Antibody Fv substitutions against a Roseateles acyl carrier protein

The surface this Fv covers is a patch of helix and loop on an acyl carrier protein from unclassified Roseateles, where methionines, leucines and a proline lie among glutamates. All the complexes here are computer models, and the binding outcomes are predictions drawn from them.

Target sequence: MSTTTTEISQTLKTCLSGLAQGGAEVDLVNEDTNLFDVGIDSMNMTELVLRIEERFGLMLMPEELSADLFTRYGRLVDFVQRKLTHE

Starting Fv: VH: QVQLQESGPGLVKPSETLSLTCTVSGYSISSGGNWGWIRQPPGKGLEWIGSIYNNWFPIYNPSLKTRVTISVDTSKNQFSLKLSSVTAADTAVYYCARIYNYYDSDTGYGSVYFDIWGQGTMVTVSS VL: QSALTQPPSASGSPGQSVTISCTGTSSDIGRYDSVSWYQQHPGKAPKLMIYEVSKRPSGVPDRFSGSKSGNTASLTVSGLQAEDEADYYCSSYLSISNHVFGGGTKLTVL

Predicted starting complex, target first:
Amino acid sequence: MSTTTTEISQTLKTCLSGLAQGGAEVDLVNEDTNLFDVGIDSMNMTELVLRIEERFGLMLMPEELSADLFTRYGRLVDFVQRKLTHE
Amino acid sequence: QVQLQESGPGLVKPSETLSLTCTVSGYSISSGGNWGWIRQPPGKGLEWIGSIYNNWFPIYNPSLKTRVTISVDTSKNQFSLKLSSVTAADTAVYYCARIYNYYDSDTGYGSVYFDIWGQGTMVTVSS
Amino acid sequence: QSALTQPPSASGSPGQSVTISCTGTSSDIGRYDSVSWYQQHPGKAPKLMIYEVSKRPSGVPDRFSGSKSGNTASLTVSGLQAEDEADYYCSSYLSISNHVFGGGTKLTVL
Repeated sequence: MSTTTTEISQTLKTCLSGLAQGGAEVDLVNEDTNLFDVGIDSMNMTELVLRIEERFGLMLMPEELSADLFTRYGRLVDFVQRKLTHE
Repeated sequence: QVQLQESGPGLVKPSETLSLTCTVSGYSISSGGNWGWIRQPPGKGLEWIGSIYNNWFPIYNPSLKTRVTISVDTSKNQFSLKLSSVTAADTAVYYCARIYNYYDSDTGYGSVYFDIWGQGTMVTVSS
Repeated sequence: QSALTQPPSASGSPGQSVTISCTGTSSDIGRYDSVSWYQQHPGKAPKLMIYEVSKRPSGVPDRFSGSKSGNTASLTVSGLQAEDEADYYCSSYLSISNHVFGGGTKLTVL
């Protein structure tokens, strides 16, 4: 499986769409964006995780989830890339 | 040695919020942990409500997600459940539990299970 | 309804073996070794009997064993004793937000 960082980021932005309250400036999300600052919270985090699992065909384990994964968007992209290449 | 005990009102009125607390003894939750809530309607099976992983990351059963909040209070060594807008369908015994999770990326083996359970507390939603 | 299917009942005589099945409604039950089994006596909390498909917690007799083939997990209780009469639930982690229990099996010791 070969999926580029750009393709991963595009798909992740689709997963974020509609969850980032305030009009979905998802296209402005960059690798340094803290997702908690753009409207991800405890109320919509489950939906984000479900979308990630569905869109990428992944099964996330609880020990793989940490707060810092969502504090920098680039880290989330790297995480998904690692899962897809069986890190 | 680790023990869990549920507490809260046994009777809740329809449309109100069910609020339960699980007190952990024999372990300091400030050290971290994974905690869950499970319920069982009378005469029926077990249903996972939700979990809070690493004391901060909540994940909820999608069928309940808009109504559930799980949180941790490390100063009281407790975690809690709030379920809003209850109806008679929410009448059940509510259990808190400790979650063990393990994943070995080298072998692809993993496990998520509830290794320690509280005694359970019956909550009735009266109409 | 639950995504895991168990027979509603099972029975056996003392000393016999009984096997309880747990079948996923999707192909994902076998992806990770995340199947666990719980025993519940009337009015009591569930007790973990088997984890990681086939492992026993300390204090669980070795007459309780677990296995899995494809999308079906199995709990076998050998040397059946009267105290084994209880409800048995399987559980599996299917995804981060989909942790499911089977519908339960009432085991009767004749």

Binder residues are marked HC (heavy chain) or LC (light chain) and numbered sequentially along each chain; unmarked residues belong to the target. Each mutant is compared with the parent sequence, meaning the best design so far.

The first mutant is HC Asn101Ser, in CDR-H3, where the asparagine rests against Pro62 and hydrogen-bonds to Glu63. It would seem that this leaves predicted affinity higher, and the mutant becomes the parent sequence. Serine makes the same contacts, so they do not explain the gain.

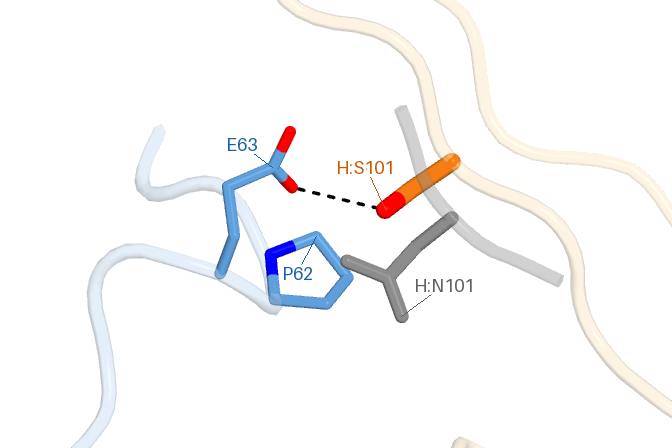
HC Asn101Ser beside target Pro62 and Glu63, with the old side chain gray, the new one orange and target residues blue. Throughout, dashed lines are the polar contacts of just the one model drawn; the discussion ignores those that don't recur across predictions.

Next come HC Tyr103Leu and HC Gly110Tyr. The old tyrosine lies against Met61 and hydrogen-bonds through its backbone to Glu63; the glycine only grazes Met61. Once both are in place, the binder is predicted to bind more loosely, so they are dropped. HC Leu103 keeps Met61 but loses the hydrogen bond, HC Tyr110 meets Met59 and Met61, and the LC Arg31 salt bridge to Glu87 disappears. A ring replacing glycine may strain the loop, though the substitutions cannot be separated.

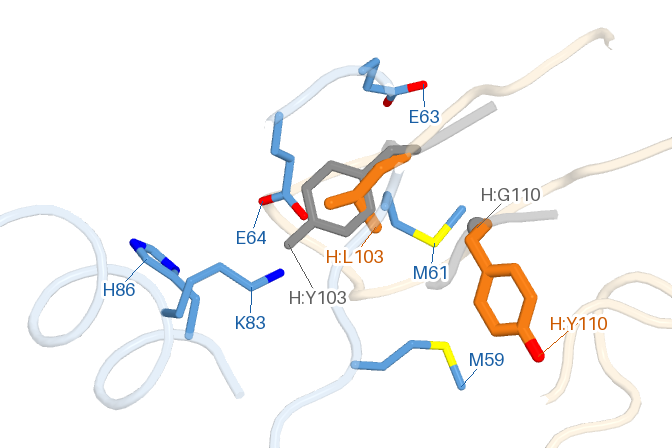
HC Tyr103Leu and Gly110Tyr with target Met59, Met61, Glu63 and Glu64.

Another mutant combines HC Asn34Val, HC Gly110Val and HC Ser111Val. The CDR-H1 asparagine brushes Pro62, and the other two brush Met61. Predicted binding after these substitutions is greatly reduced, and they are discarded. The model finds no reliable binding arrangement. Branched valines may restrict the loop backbones, but none can be blamed individually.

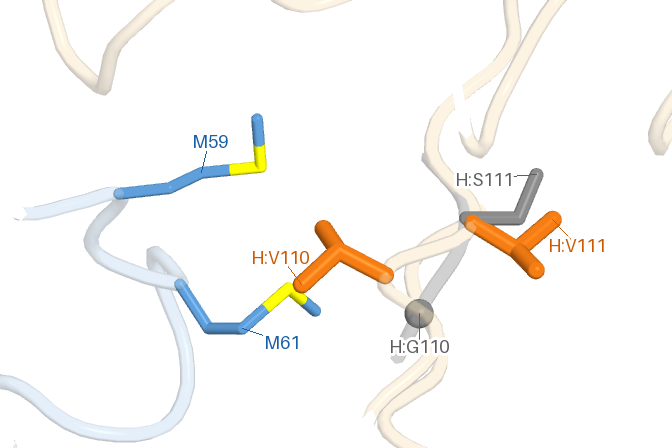
HC Gly110Val and Ser111Val near target Met59 and Met61.

LC Ser95Lys replaces a CDR-L3 serine that hydrogen-bonds to Glu53. Within the binder, this change does not appreciably alter predicted affinity, and the serine stays. Lysine leans on Glu53 and forms a salt bridge with Glu54, perhaps just trading one polar contact for another.

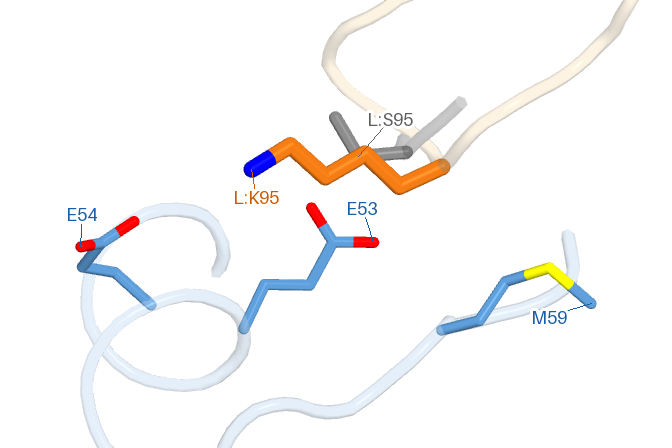
LC Ser95Lys with target Glu53, Glu54 and Met59.

HC Asp106Glu is paired with LC Tyr32Asn. The aspartate skims His86, while the CDR-L1 tyrosine sits against Met59 and hydrogen-bonds to Glu87. It would seem that the pair leaves predicted affinity about where it was, so the parent sequence stands. The glutamate still skims His86, the asparagine hardly reaches Met59, and both LC Tyr32 and LC Arg31 links to Glu87 go. That suggests these contacts contribute little.

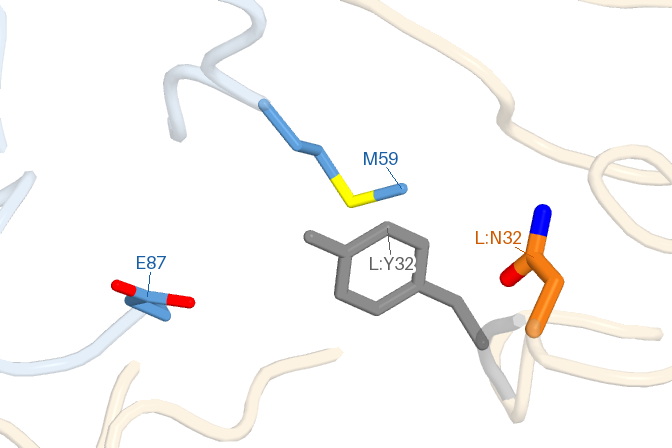
LC Tyr32Asn near target Met59 and Glu87.

HC Tyr53Val swaps out a CDR-H2 ring that rests on Pro62. Once valine is in, the binder is expected to bind much as before, and tyrosine is retained. Valine still covers Pro62, although HC Asn54 loses its hydrogen bond to that residue's backbone. A small nonpolar side chain apparently suffices.

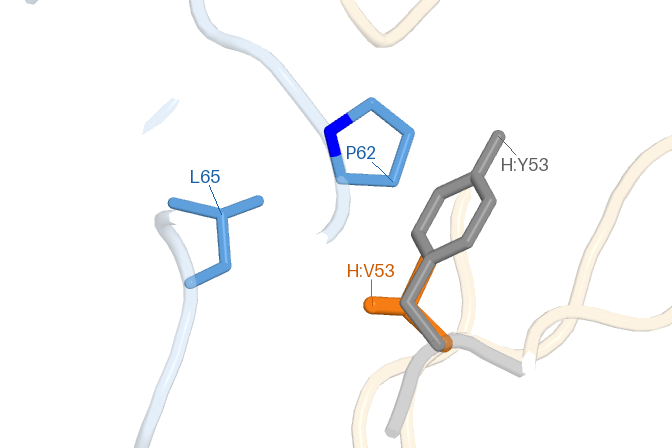
HC Tyr53Val beside target Pro62 and Leu65.

Then come HC Tyr103Glu, HC Ser105Tyr and LC Ile96Thr. The tyrosine contacts Met61 and Glu63, and the serine backbone bonds to His86. The isoleucine nestles among Val49, Glu53, Pro62 and Leu65, with a backbone hydrogen bond to Glu53. Modelled binding afterward is essentially unchanged, and none is kept. HC Glu103 brings like charge near Glu63 and Glu64, and HC Tyr105 only grazes His86. LC Thr96 exchanges some nonpolar packing for contact with Leu60 and an extra hydrogen bond to Glu53. Gains and losses may cancel.

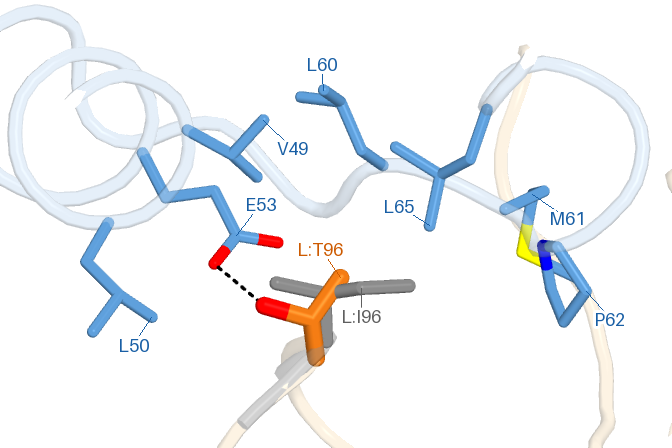
LC Ile96Thr with target Val49, Glu53, Leu60, Pro62 and Leu65.

HC Asp106Gly removes the side chain that skims His86. This change does not noticeably alter the binder's computed affinity and is not carried forward. Glycine is just as marginal a contact, so the position probably matters little.

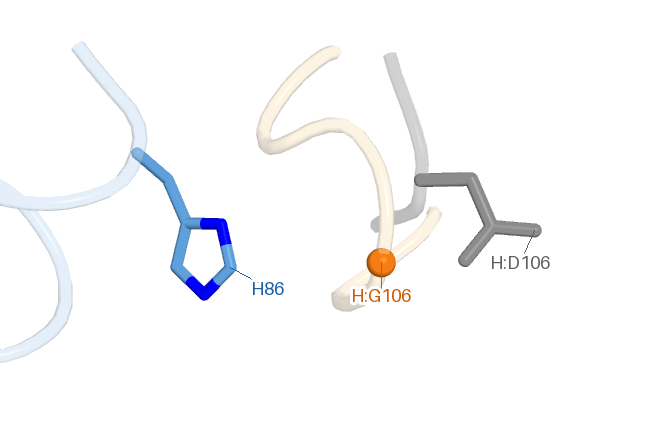
HC Asp106Gly near target His86.

The next mutant carries HC Ser105Asp, LC Tyr32Gly and LC Leu94Met. The serine backbone bonds to His86, the tyrosine contacts Met59 and Glu87, and the leucine brushes Met59. It would seem that these leave predicted affinity about level, so the parent sequence holds. Aspartate keeps the backbone bond and adds a salt bridge to Arg82, while methionine remains peripheral. Glycine makes no lasting contact, but LC Arg31 now lies against Met59, possibly compensating.

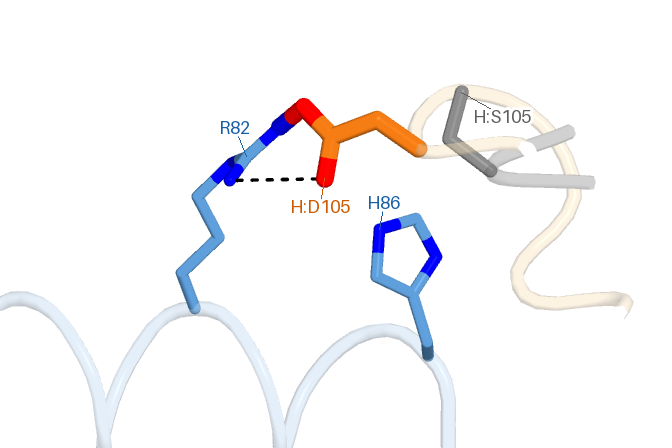
HC Ser105Asp with target Arg82 and His86.

HC Tyr102Ser, HC Tyr103Leu and LC Ser34Leu are tested together. HC Tyr102 grazes Met61 and Glu63, HC Tyr103 contacts both, and the CDR-L1 serine has no consistent partner. Once they are in place, the binder is predicted to bind more tightly, making this the new parent sequence. HC Ser102 hydrogen-bonds through its backbone to Glu63, HC Leu103 spans Met61, Glu63 and Glu64, and LC Leu34 reaches Met59. Elsewhere, HC Tyr109 settles on Met61, and hydrogen bonds link HC Trp56 to the Leu65 backbone and the HC Gly108 backbone to Lys83. Shedding two rings may let CDR-H3 sit closer while leucine covers the nonpolar Met59, but the credit belongs to the set.

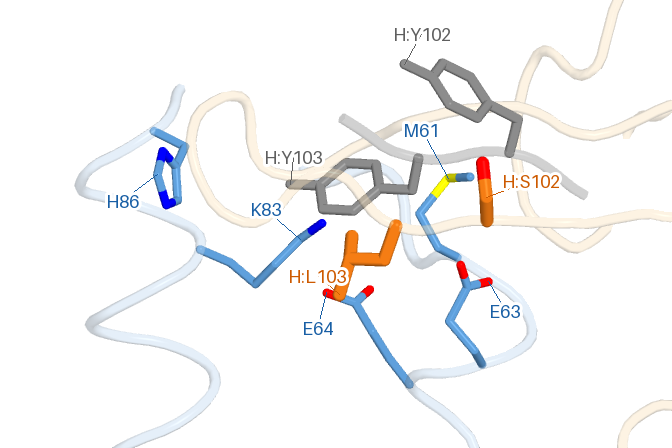
HC Tyr102Ser and Tyr103Leu with target Met61, Glu63, Glu64 and Lys83.

HC Phe57Leu comes with LC Leu94Ala. The CDR-H2 phenylalanine lies across Met45, Thr46, Val49 and Leu65, and the leucine brushes Met59. Predicted binding after the pair is improved, and both join the parent sequence. HC Leu57 keeps all those partners except Met45, and the alanine remains peripheral. HC Asn54 gains contact with Ser66, HC Ser101 shifts its hydrogen bond to the Glu63 backbone, and HC Ser102 loses its own. Leucine may fit this largely nonpolar patch better than a ring, though it is not tested alone.

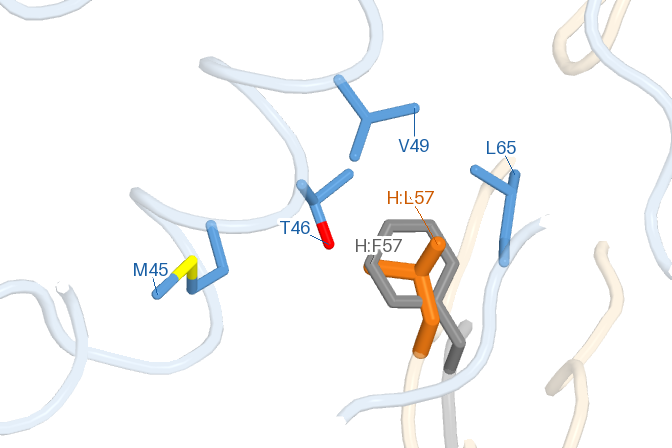
HC Phe57Leu with target Met45, Thr46, Val49 and Leu65.

HC Asn34Ser, HC Leu103Lys and LC Ser95Lys follow. The asparagine grazes Pro62, the leucine spans Met61, Glu63 and Glu64, and the serine now only brushes Glu53 and Met59. Together they do not appreciably change predicted affinity and are set aside. HC Ser34 makes no stable contact, LC Lys95 leans on Glu53, and HC Lys103 gives up Met61 for a salt bridge to Glu64 and a backbone bond to Glu63. Exposed charge pairs often gain little because they must shed water, which may apply here.

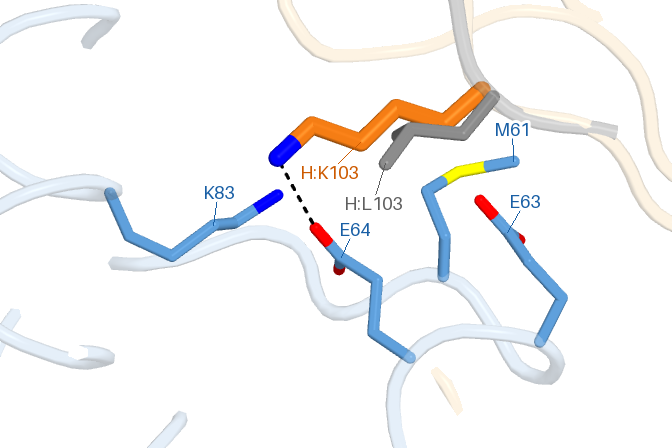
HC Leu103Lys with target Met61, Glu63 and Glu64.

Another mutant pairs HC Leu57Tyr with LC Ile96Leu. The leucine contacts Thr46, Val49 and Leu65; the isoleucine contacts Glu53 and Leu65. It would seem that the pair leaves predicted affinity lower, so neither is kept. Tyrosine trades Thr46 for Met45, Ser66 and Phe70, and LC Leu96 adds Val49, Leu50 and Leu60. However, HC Trp56 loses Phe70 and its hydrogen bond to Leu65, and HC Asn54 loses Ser66. The ring may be crowding out its neighbors, although LC Leu96 could also contribute.

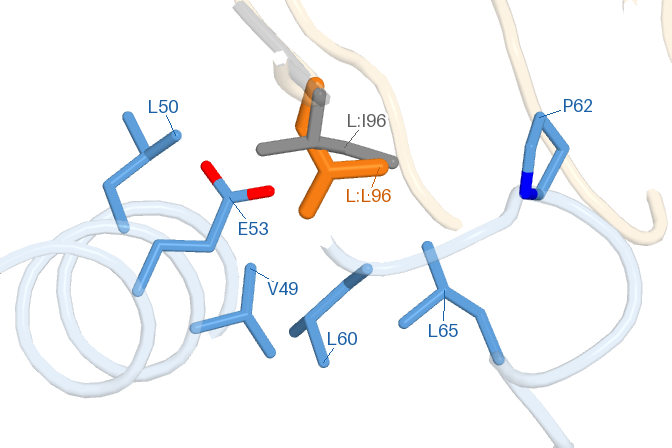
LC Ile96Leu with target Val49, Leu50, Glu53, Leu60 and Leu65.

HC Tyr53Asn and HC Tyr109Phe replace tyrosines resting on Pro62 and on Met59 and Met61, respectively. Once both are in, the binder is predicted to bind far more loosely, and they are rejected. The binder shifts on the target, and HC Phe109 loses both methionines. HC Asn53 still touches Pro62 but takes over the hydrogen bonds HC Asn54 made to the Pro62 and Leu65 backbones. That competition may pull CDR-H2 out of place.

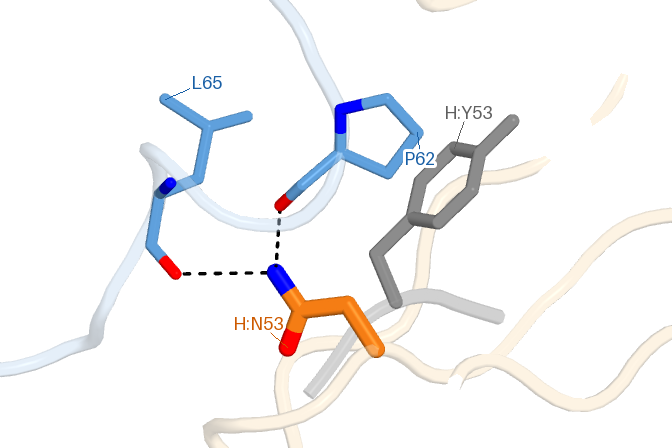
HC Tyr53Asn beside target Pro62 and Leu65.

HC Tyr109Ser, on its own, removes the ring lying on Met59 and Met61. Predicted binding afterward is about unchanged, and the parent sequence stays. Serine holds neither methionine, and the HC Gly108 bond to Lys83 goes too. These contacts look dispensable, which points tentatively to HC Asn53 as the cause of the previous drop.

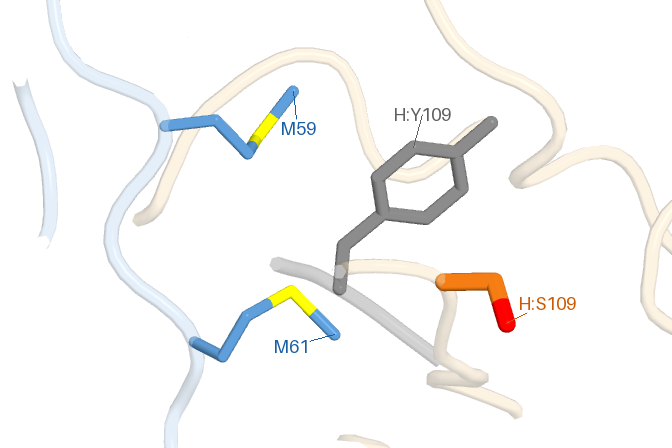
HC Tyr109Ser near target Met59 and Met61.

The best design carries HC Phe57Leu, HC Asn101Ser, HC Tyr102Ser, HC Tyr103Leu, LC Ser34Leu and LC Leu94Ala. It is predicted to bind far better than the starting Fv, with a confidently modelled interface.

Final Fv: VH: QVQLQESGPGLVKPSETLSLTCTVSGYSISSGGNWGWIRQPPGKGLEWIGSIYNNWLPIYNPSLKTRVTISVDTSKNQFSLKLSSVTAADTAVYYCARIYSSLDSDTGYGSVYFDIWGQGTMVTVSS VL: QSALTQPPSASGSPGQSVTISCTGTSSDIGRYDLVSWYQQHPGKAPKLMIYEVSKRPSGVPDRFSGSKSGNTASLTVSGLQAEDEADYYCSSYASISNHVFGGGTKLTVL

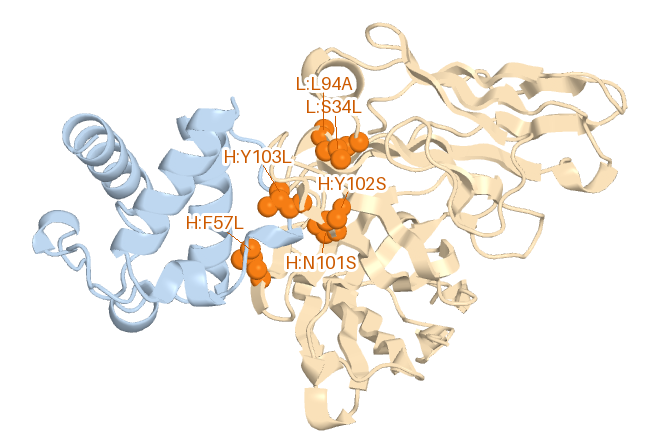
The final complex, with the target pale blue, the binder pale orange and side chains that differ from the start as orange spheres.

The predictions favor nonpolar cover over the target's Met59 to Leu65 stretch, anchored by hydrogen bonds to its backbone. HC Asn54 and HC Trp56 supply such bonds, and the tryptophan also covers Phe36, Met45 and Phe70. LC Tyr93 bonds to the Leu60 backbone and lies over Met59 and Pro62, while LC Ile96 contacts Glu53 and Leu65. Serine is preferred to asparagine at HC 101, and tyrosine or valine suits HC 53. Leucine at HC 57, HC 103 and LC 34, and serine at HC 102, are favored as parts of combinations.

The models argue for keeping glycine at HC 110 and avoiding asparagine at HC 53 or a ring at HC 57, though each warning rests on combined substitutions. HC 106, HC 109 and LC 32 appear tolerant, and mutants adding salt bridges around the rim bring no predicted gain.